Client: The target is a flavodoxin-like fold domain-containing protein from Gammaproteobacteria.

Target sequence: MTKNILIINANPKRSSFCQHLADTYEREAREQNNTQRVNLSALQFNPSLDCGYDDEQPLEPDLQVFQQQIAWADHVVIVSPIWWGSLPAKFKGLFDRSFLPGFAFKYQGYTPVPLLTDKTSRIILTMDAPPQSLQDQAASVIAQLDVFTLQFSGFQPSAVSLFGSVVAASESEKSAWVNEIKQLGRAAK

Starting minibinder: MNLEEPFDEPFLEWARDFAKKLVAFSRREFKVKQPGGTKTIGTGLRRSLEYFYRMLLRQFYHHFFV

Predicted starting complex, target first:
Amino acid sequence: MTKNILIINANPKRSSFCQHLADTYEREAREQNNTQRVNLSALQFNPSLDCGYDDEQPLEPDLQVFQQQIAWADHVVIVSPIWWGSLPAKFKGLFDRSFLPGFAFKYQGYTPVPLLTDKTSRIILTMDAPPQSLQDQAASVIAQLDVFTLQFSGFQPSAVSLFGSVVAASESEKSAWVNEIKQLGRAAK
Amino acid sequence: MNLEEPFDEPFLEWARDFAKKLVAFSRREFKVKQPGGTKTIGTGLRRSLEYFYRMLLRQFYHHFFV
């Protein structure tokens, strides 16, 4: 019933609509659940996996804490913009540097074995669309994050919330989107 | 030892099961909340199970296991 919920604001900017959605979800979810919060803008780490898996690259303290938060969570909520049809570079780097062998998965012979099992997620994406096609690119971002990162590591298939251009949305439209996030947070979904 | 089978059966079973996750993803539809209303989008992926299975095995082998 009570869930451990990690809310990740994956916008590297200090202030954003992503931050507002993350705040909204967190505020509602913490009424009946345990919550922890990550703001990517406040994390200090090298986003480059400089050696791949060839040599050990020491984990910075913020990455060690992030791994502990992921392991603690039953439900992970990611709020991210789409930049260049992809995740922001710092956010991709967070996974490259933290979802390492021995933590997110291990090998048994050639077979990958997930280590982050029995976890759920919601991916909340905001799009600052050029007018006609950015929404169609969201599917590739979701596949990369949900299928090839989270599910590979043992998560269930992600729930997804997609919001178009904040710049073009009316105040009533933005309020409706925020109300949807309130309901999701209250329900721990 | 059959040199034409570089992957053992546990790996091949994992790869087949993981390819099923990608096929399931290819069939998803998503609602986009945007100015002017809600739009339903698909993934845009071709739903060829054999194509995705073969691509998935090659990508995972080269990126995760080498």

Consultant: Every structure and outcome here is computed rather than measured.

Client: Rate the binder changes P6I, Q34R and F60I as positive, negative or null for affinity.

Consultant: Positive, by prediction, so this becomes the current lead. I6 rests against target Y110, which proline only grazed, and binder M1 joins it. R34, like the glutamine, only brushes the target, and position 60 has no lasting contact either way. Better cover of the Y110 ring may help, but no change is isolated.

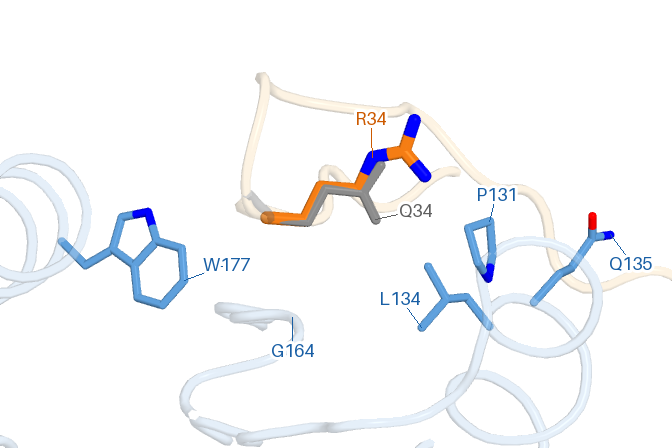
Q34R near target P131, G164 and W177, with the old side chain gray, the new one orange and target residues blue. These views use one predicted model apiece and draw its polar contacts as dashes; the text follows the consensus of the predictions, so the two can differ.

Client: Do F11Y, K21L, L22V and K33M reduce affinity?

Consultant: Yes, predicted affinity falls sharply. The shorter V22 keeps target F148 but loses V147, while M33 gives up the salt bridge to target E180. Y11 retains its backbone hydrogen bond, and L21 settles against target Q151, apparently without making up the losses.

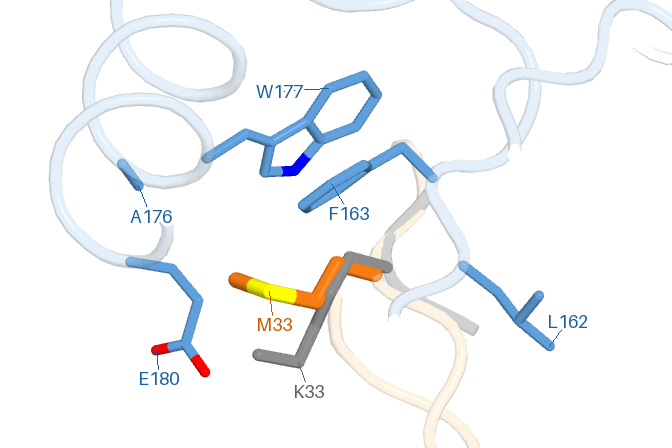
K33M beside target F163, W177 and E180.

Client: Characterise the effect of K31V, V32Y and K33Y on binding.

Consultant: Unfavourable: modelled binding suffers. V31 adds a backbone hydrogen bond to target L162, and Y32 reaches target P131, L134 and G164. However, Y33 trades the salt bridge with target E180 for a hydrogen bond, and binder F30 leaves L162. A bulkier strand can touch more without fitting better.

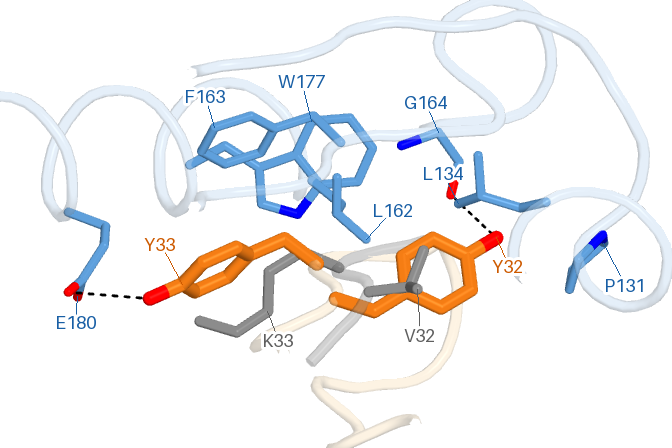
K33Y and V32Y among target P131, L134, L162, W177 and E180.

Client: How would you rate F18V?

Consultant: Negative, the prediction says. On the binder's first helix, F18 lies against target V147, F148 and F152. Valine seems too short for this hydrophobic patch and loses those contacts, while binder L22 also slips off V147.

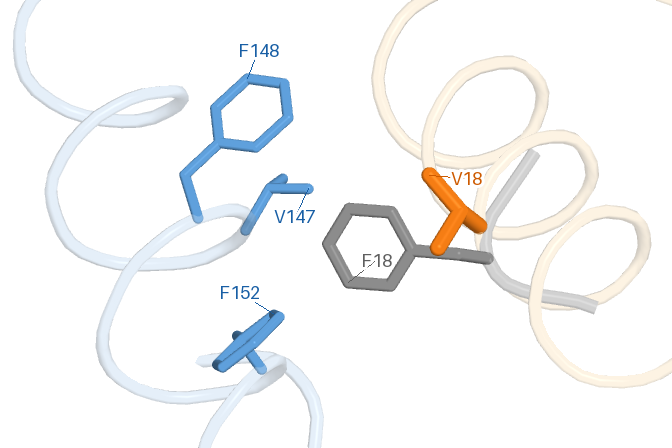
F18V opposite target V147, F148 and F152.

Client: Do F30M, P35D and K39Y weaken binding?

Consultant: Yes, a large drop is predicted. M30 keeps target L162 but loses I142 and V160. D35 exchanges proline's packing against target A168, A169 and W177 for a backbone hydrogen bond to E173, and Y39 finds no stable partner. Stripping two nonpolar patches is a plausible cause.

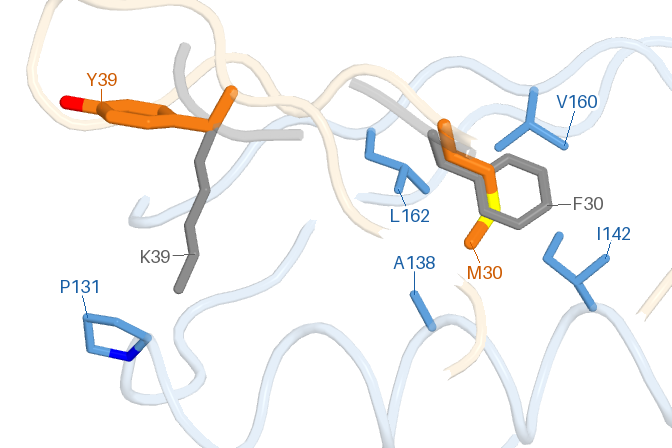
F30M and K39Y with target P131, I142, V160 and L162.

Client: Characterise M1R, E5K, F25L and F64I.

Consultant: Neutral: computed binding is about the same, and the current lead stays. L25 holds target A143 and V147 but loses I142. Positions 1 and 64 let go of target Y110, which position 5 still only skims. Those lost contacts seem dispensable in this combination.

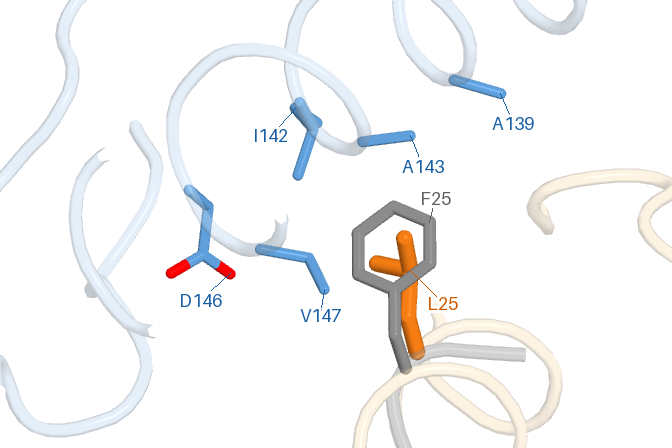
F25L beside target I142, A143 and V147.

Client: Is F30K positive, negative or null?

Consultant: Strongly negative, by prediction. F30 covers target I142, V160 and L162, a hydrophobic surface that should suit a charged lysine poorly. The variant cannot be placed reliably on the target, so that inference rests on the old contacts alone.

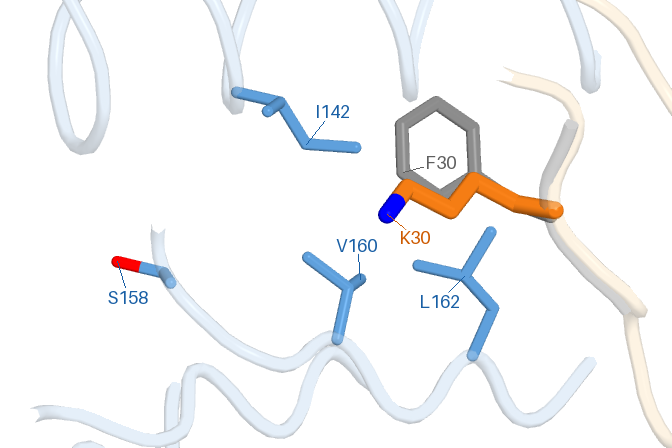
F30K with target I142, V160 and L162.

Client: Does F18I reduce affinity?

Consultant: Yes, affinity is expected to decrease. Like valine, isoleucine loses target V147, F148 and F152, and binder L22 again leaves V147. Being hydrophobic is apparently not enough here.

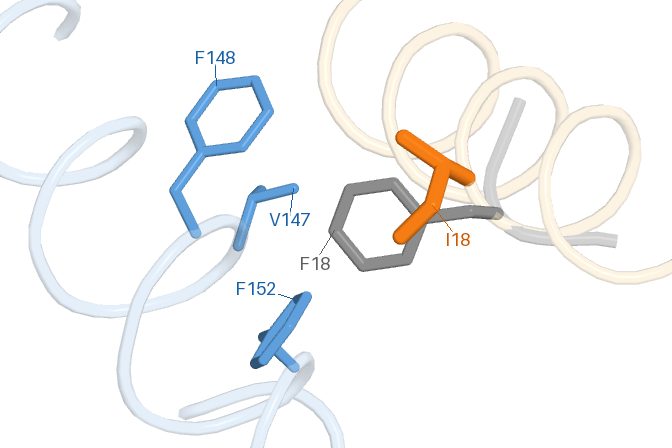
F18I facing target V147, F148 and F152.

Client: What is the effect of K33S?

Consultant: Neutral: modelled binding is essentially unaltered, and the change is not kept. Serine preserves the backbone hydrogen bonds to target L162 and G164 and still touches F163 and W177. It loses the salt bridge to target E180, but binder K31 takes that over, which may mask the cost.

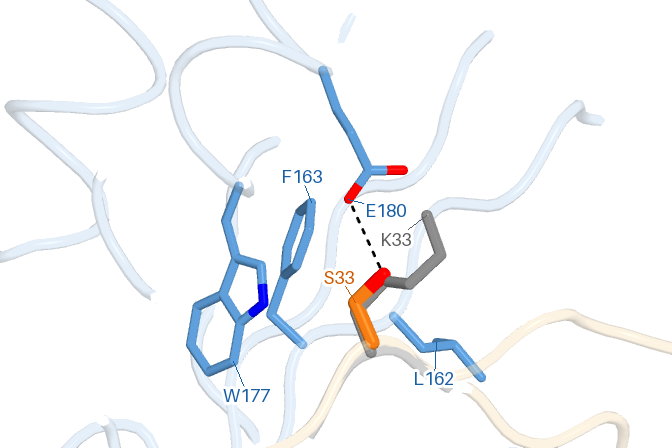
K33S near target L162, F163, W177 and E180.

Client: Rate a round with P10Y, F11Q, R28N and K31I.

Consultant: Very negative for predicted affinity. N28 loses both arginine's salt bridge to target D146 and its hydrogen bond to the S158 backbone. Q11 loses the backbone bond to target T111, while positions 10 and 31 remain marginal. Either lost anchor could matter.

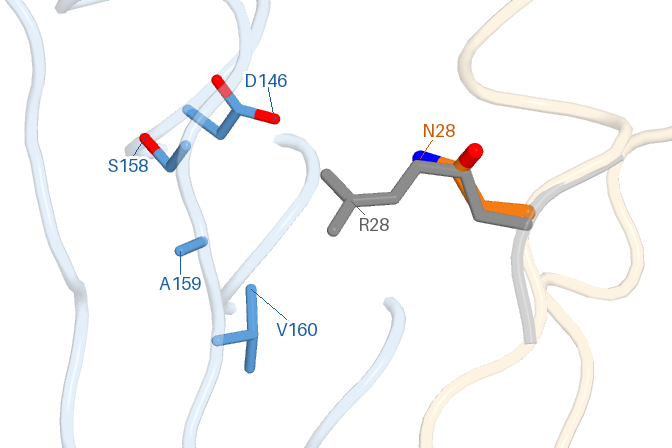
R28N beside target D146 and S158.

Client: Do M1E, K33R, I41V and G42P lower affinity?

Consultant: Yes, computed affinity drops steeply. R33 and V41 keep their predecessors' contacts, and E1 switches from packing against target Y110 to hydrogen bonding with it. P42 loses the backbone bond to target Q135. Proline restricts the backbone and lacks an amide hydrogen, making it a suspect, though an unproven one.

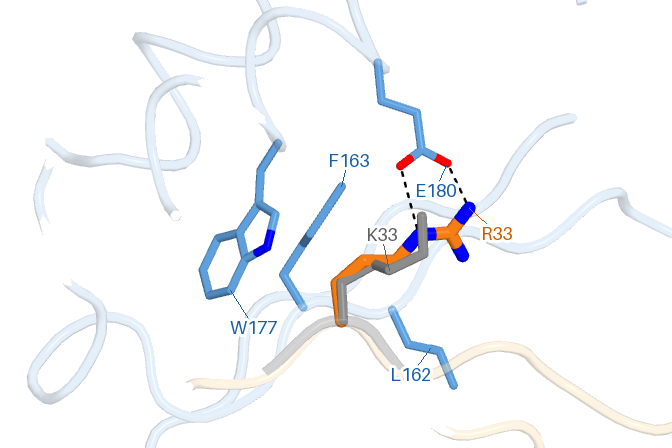
K33R alongside target F163, W177 and E180.

Client: Characterise F11L, L22K, F25Y and G42Y.

Consultant: Highly unfavourable: predicted binding suffers badly. K22 loses target V147 and brings a charge near F148. Y25 adds hydrogen bonds to the target backbone at A139 and A143, while L11 and Y42 add packing against target Y110 and Q135 respectively. Both rounds that replace binder L22 fare much worse, which hints at its importance without isolating it.

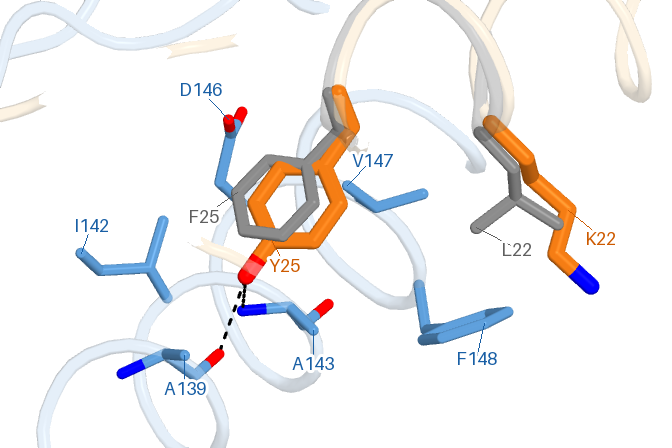
F25Y and L22K near target A139, A143, V147 and F148.

Client: How does F18M rate?

Consultant: Negative, as modelled. Methionine still reaches target F148 but misses V147 and F152. Since valine and isoleucine also fall short, the broad aromatic ring is probably what spans this patch.

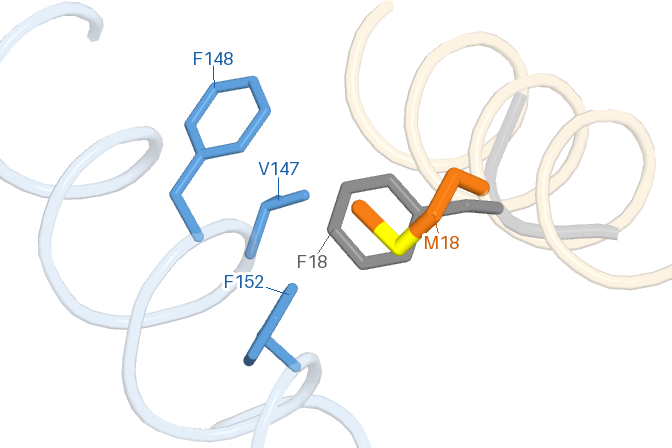
F18M with target V147, F148 and F152.

Client: Do E5L, I6T, F30Y and F64R reduce affinity?

Consultant: Yes, a decrease is predicted. L5 and T6 engage target Y110 less, while R64 keeps it and adds a hydrogen bond to the target's G109 backbone. Y30 retains target I142, V160 and L162. Its hydroxyl may be unwelcome there, but the contacts offer no clear explanation.

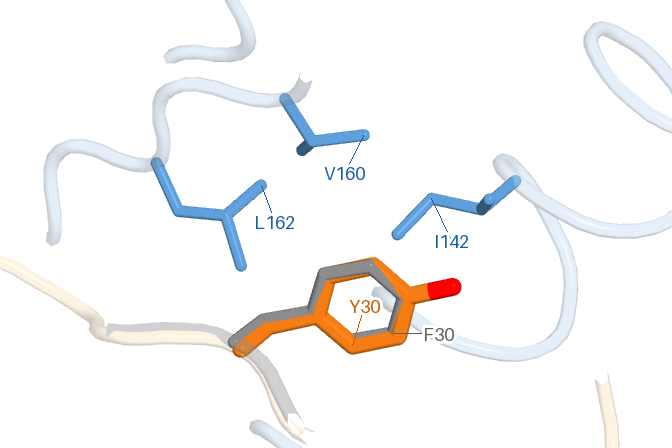
F30Y beside target I142, V160 and L162.

Client: Characterise the effect of L45R.

Consultant: Favourable: predicted binding improves, and this becomes the current lead. Leucine in this binder loop has no lasting contact, whereas arginine lies against target A139 and hydrogen bonds to S140. Its long stem and polar tip seem well matched to that pair. Elsewhere, binder F7 and F65 replace M1 and I6 on target Y110, binder F64 gains target Y107, and binder F30 leaves target L162.

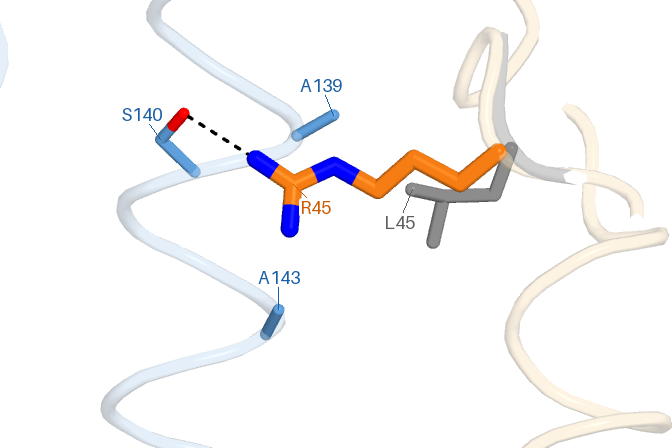
L45R near target A139, S140 and A143.

Client: Rate K31T, K33R, K39V and I60F.

Consultant: Positive in the prediction, so all four join the current lead. F60 restores the starting residue and now nestles against target Y107, P112 and F152, where isoleucine made only glancing contact. R33 keeps lysine's interactions, T31 stays peripheral, and V39 loses a hydrogen bond to the target's P131 backbone. Binder F30 regains target L162. The aromatic packing is an appealing explanation, but the credit belongs to the set.

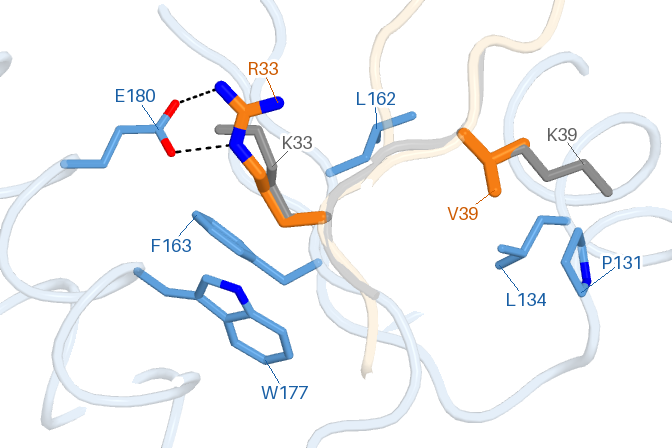
K33R and K39V with target P131, L162, W177 and E180.

Client: Which design is best overall?

Consultant: The one carrying P6I, K31T, K33R, Q34R, K39V and L45R. It is predicted to bind far better than the start, with a confidently modelled interface.

Its sequence: MNLEEIFDEPFLEWARDFAKKLVAFSRREFTVRRPGGTVTIGTGRRRSLEYFYRMLLRQFYHHFFV

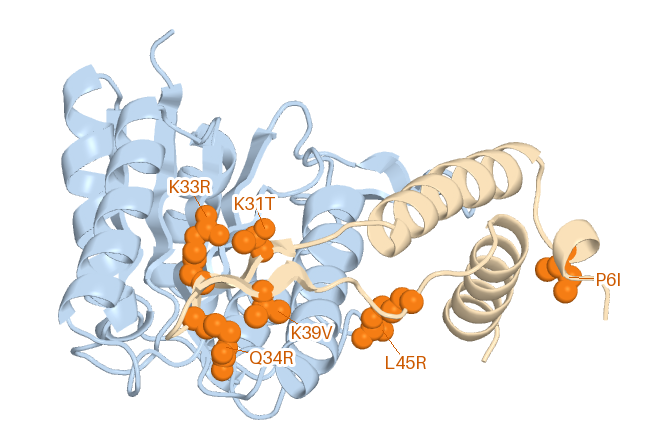
The whole final complex, with the target pale blue, the binder pale orange and side chains that differ from the start as orange spheres.

Client: What does this target want from a binder?

Consultant: The predictions favour broad hydrophobic contact with polar anchors around it. Single changes give the firmest evidence: phenylalanine at binder position 18 for target V147, F148 and F152, phenylalanine over lysine at 30 for target I142, V160 and L162, and arginine at 45 for target A139 and S140.

Grouped changes suggest keeping binder L22 on target V147 and F148, R28 paired with target D146, and F60 against target Y107, P112 and F152. They also support the backbone bonds from binder positions 11 and 42 to target T111 and Q135. Binder position 33 pairs through its backbone with target L162 and G164 and accepts lysine, arginine or serine, perhaps provided some positive residue meets target E180.

The predictions argue against smaller nonaromatic residues at 18 and a positive charge at 30. Less certainly, they disfavour shortening or charging 22, removing the arginine at 28, replacing the proline at 35 with aspartate, and putting proline at 42.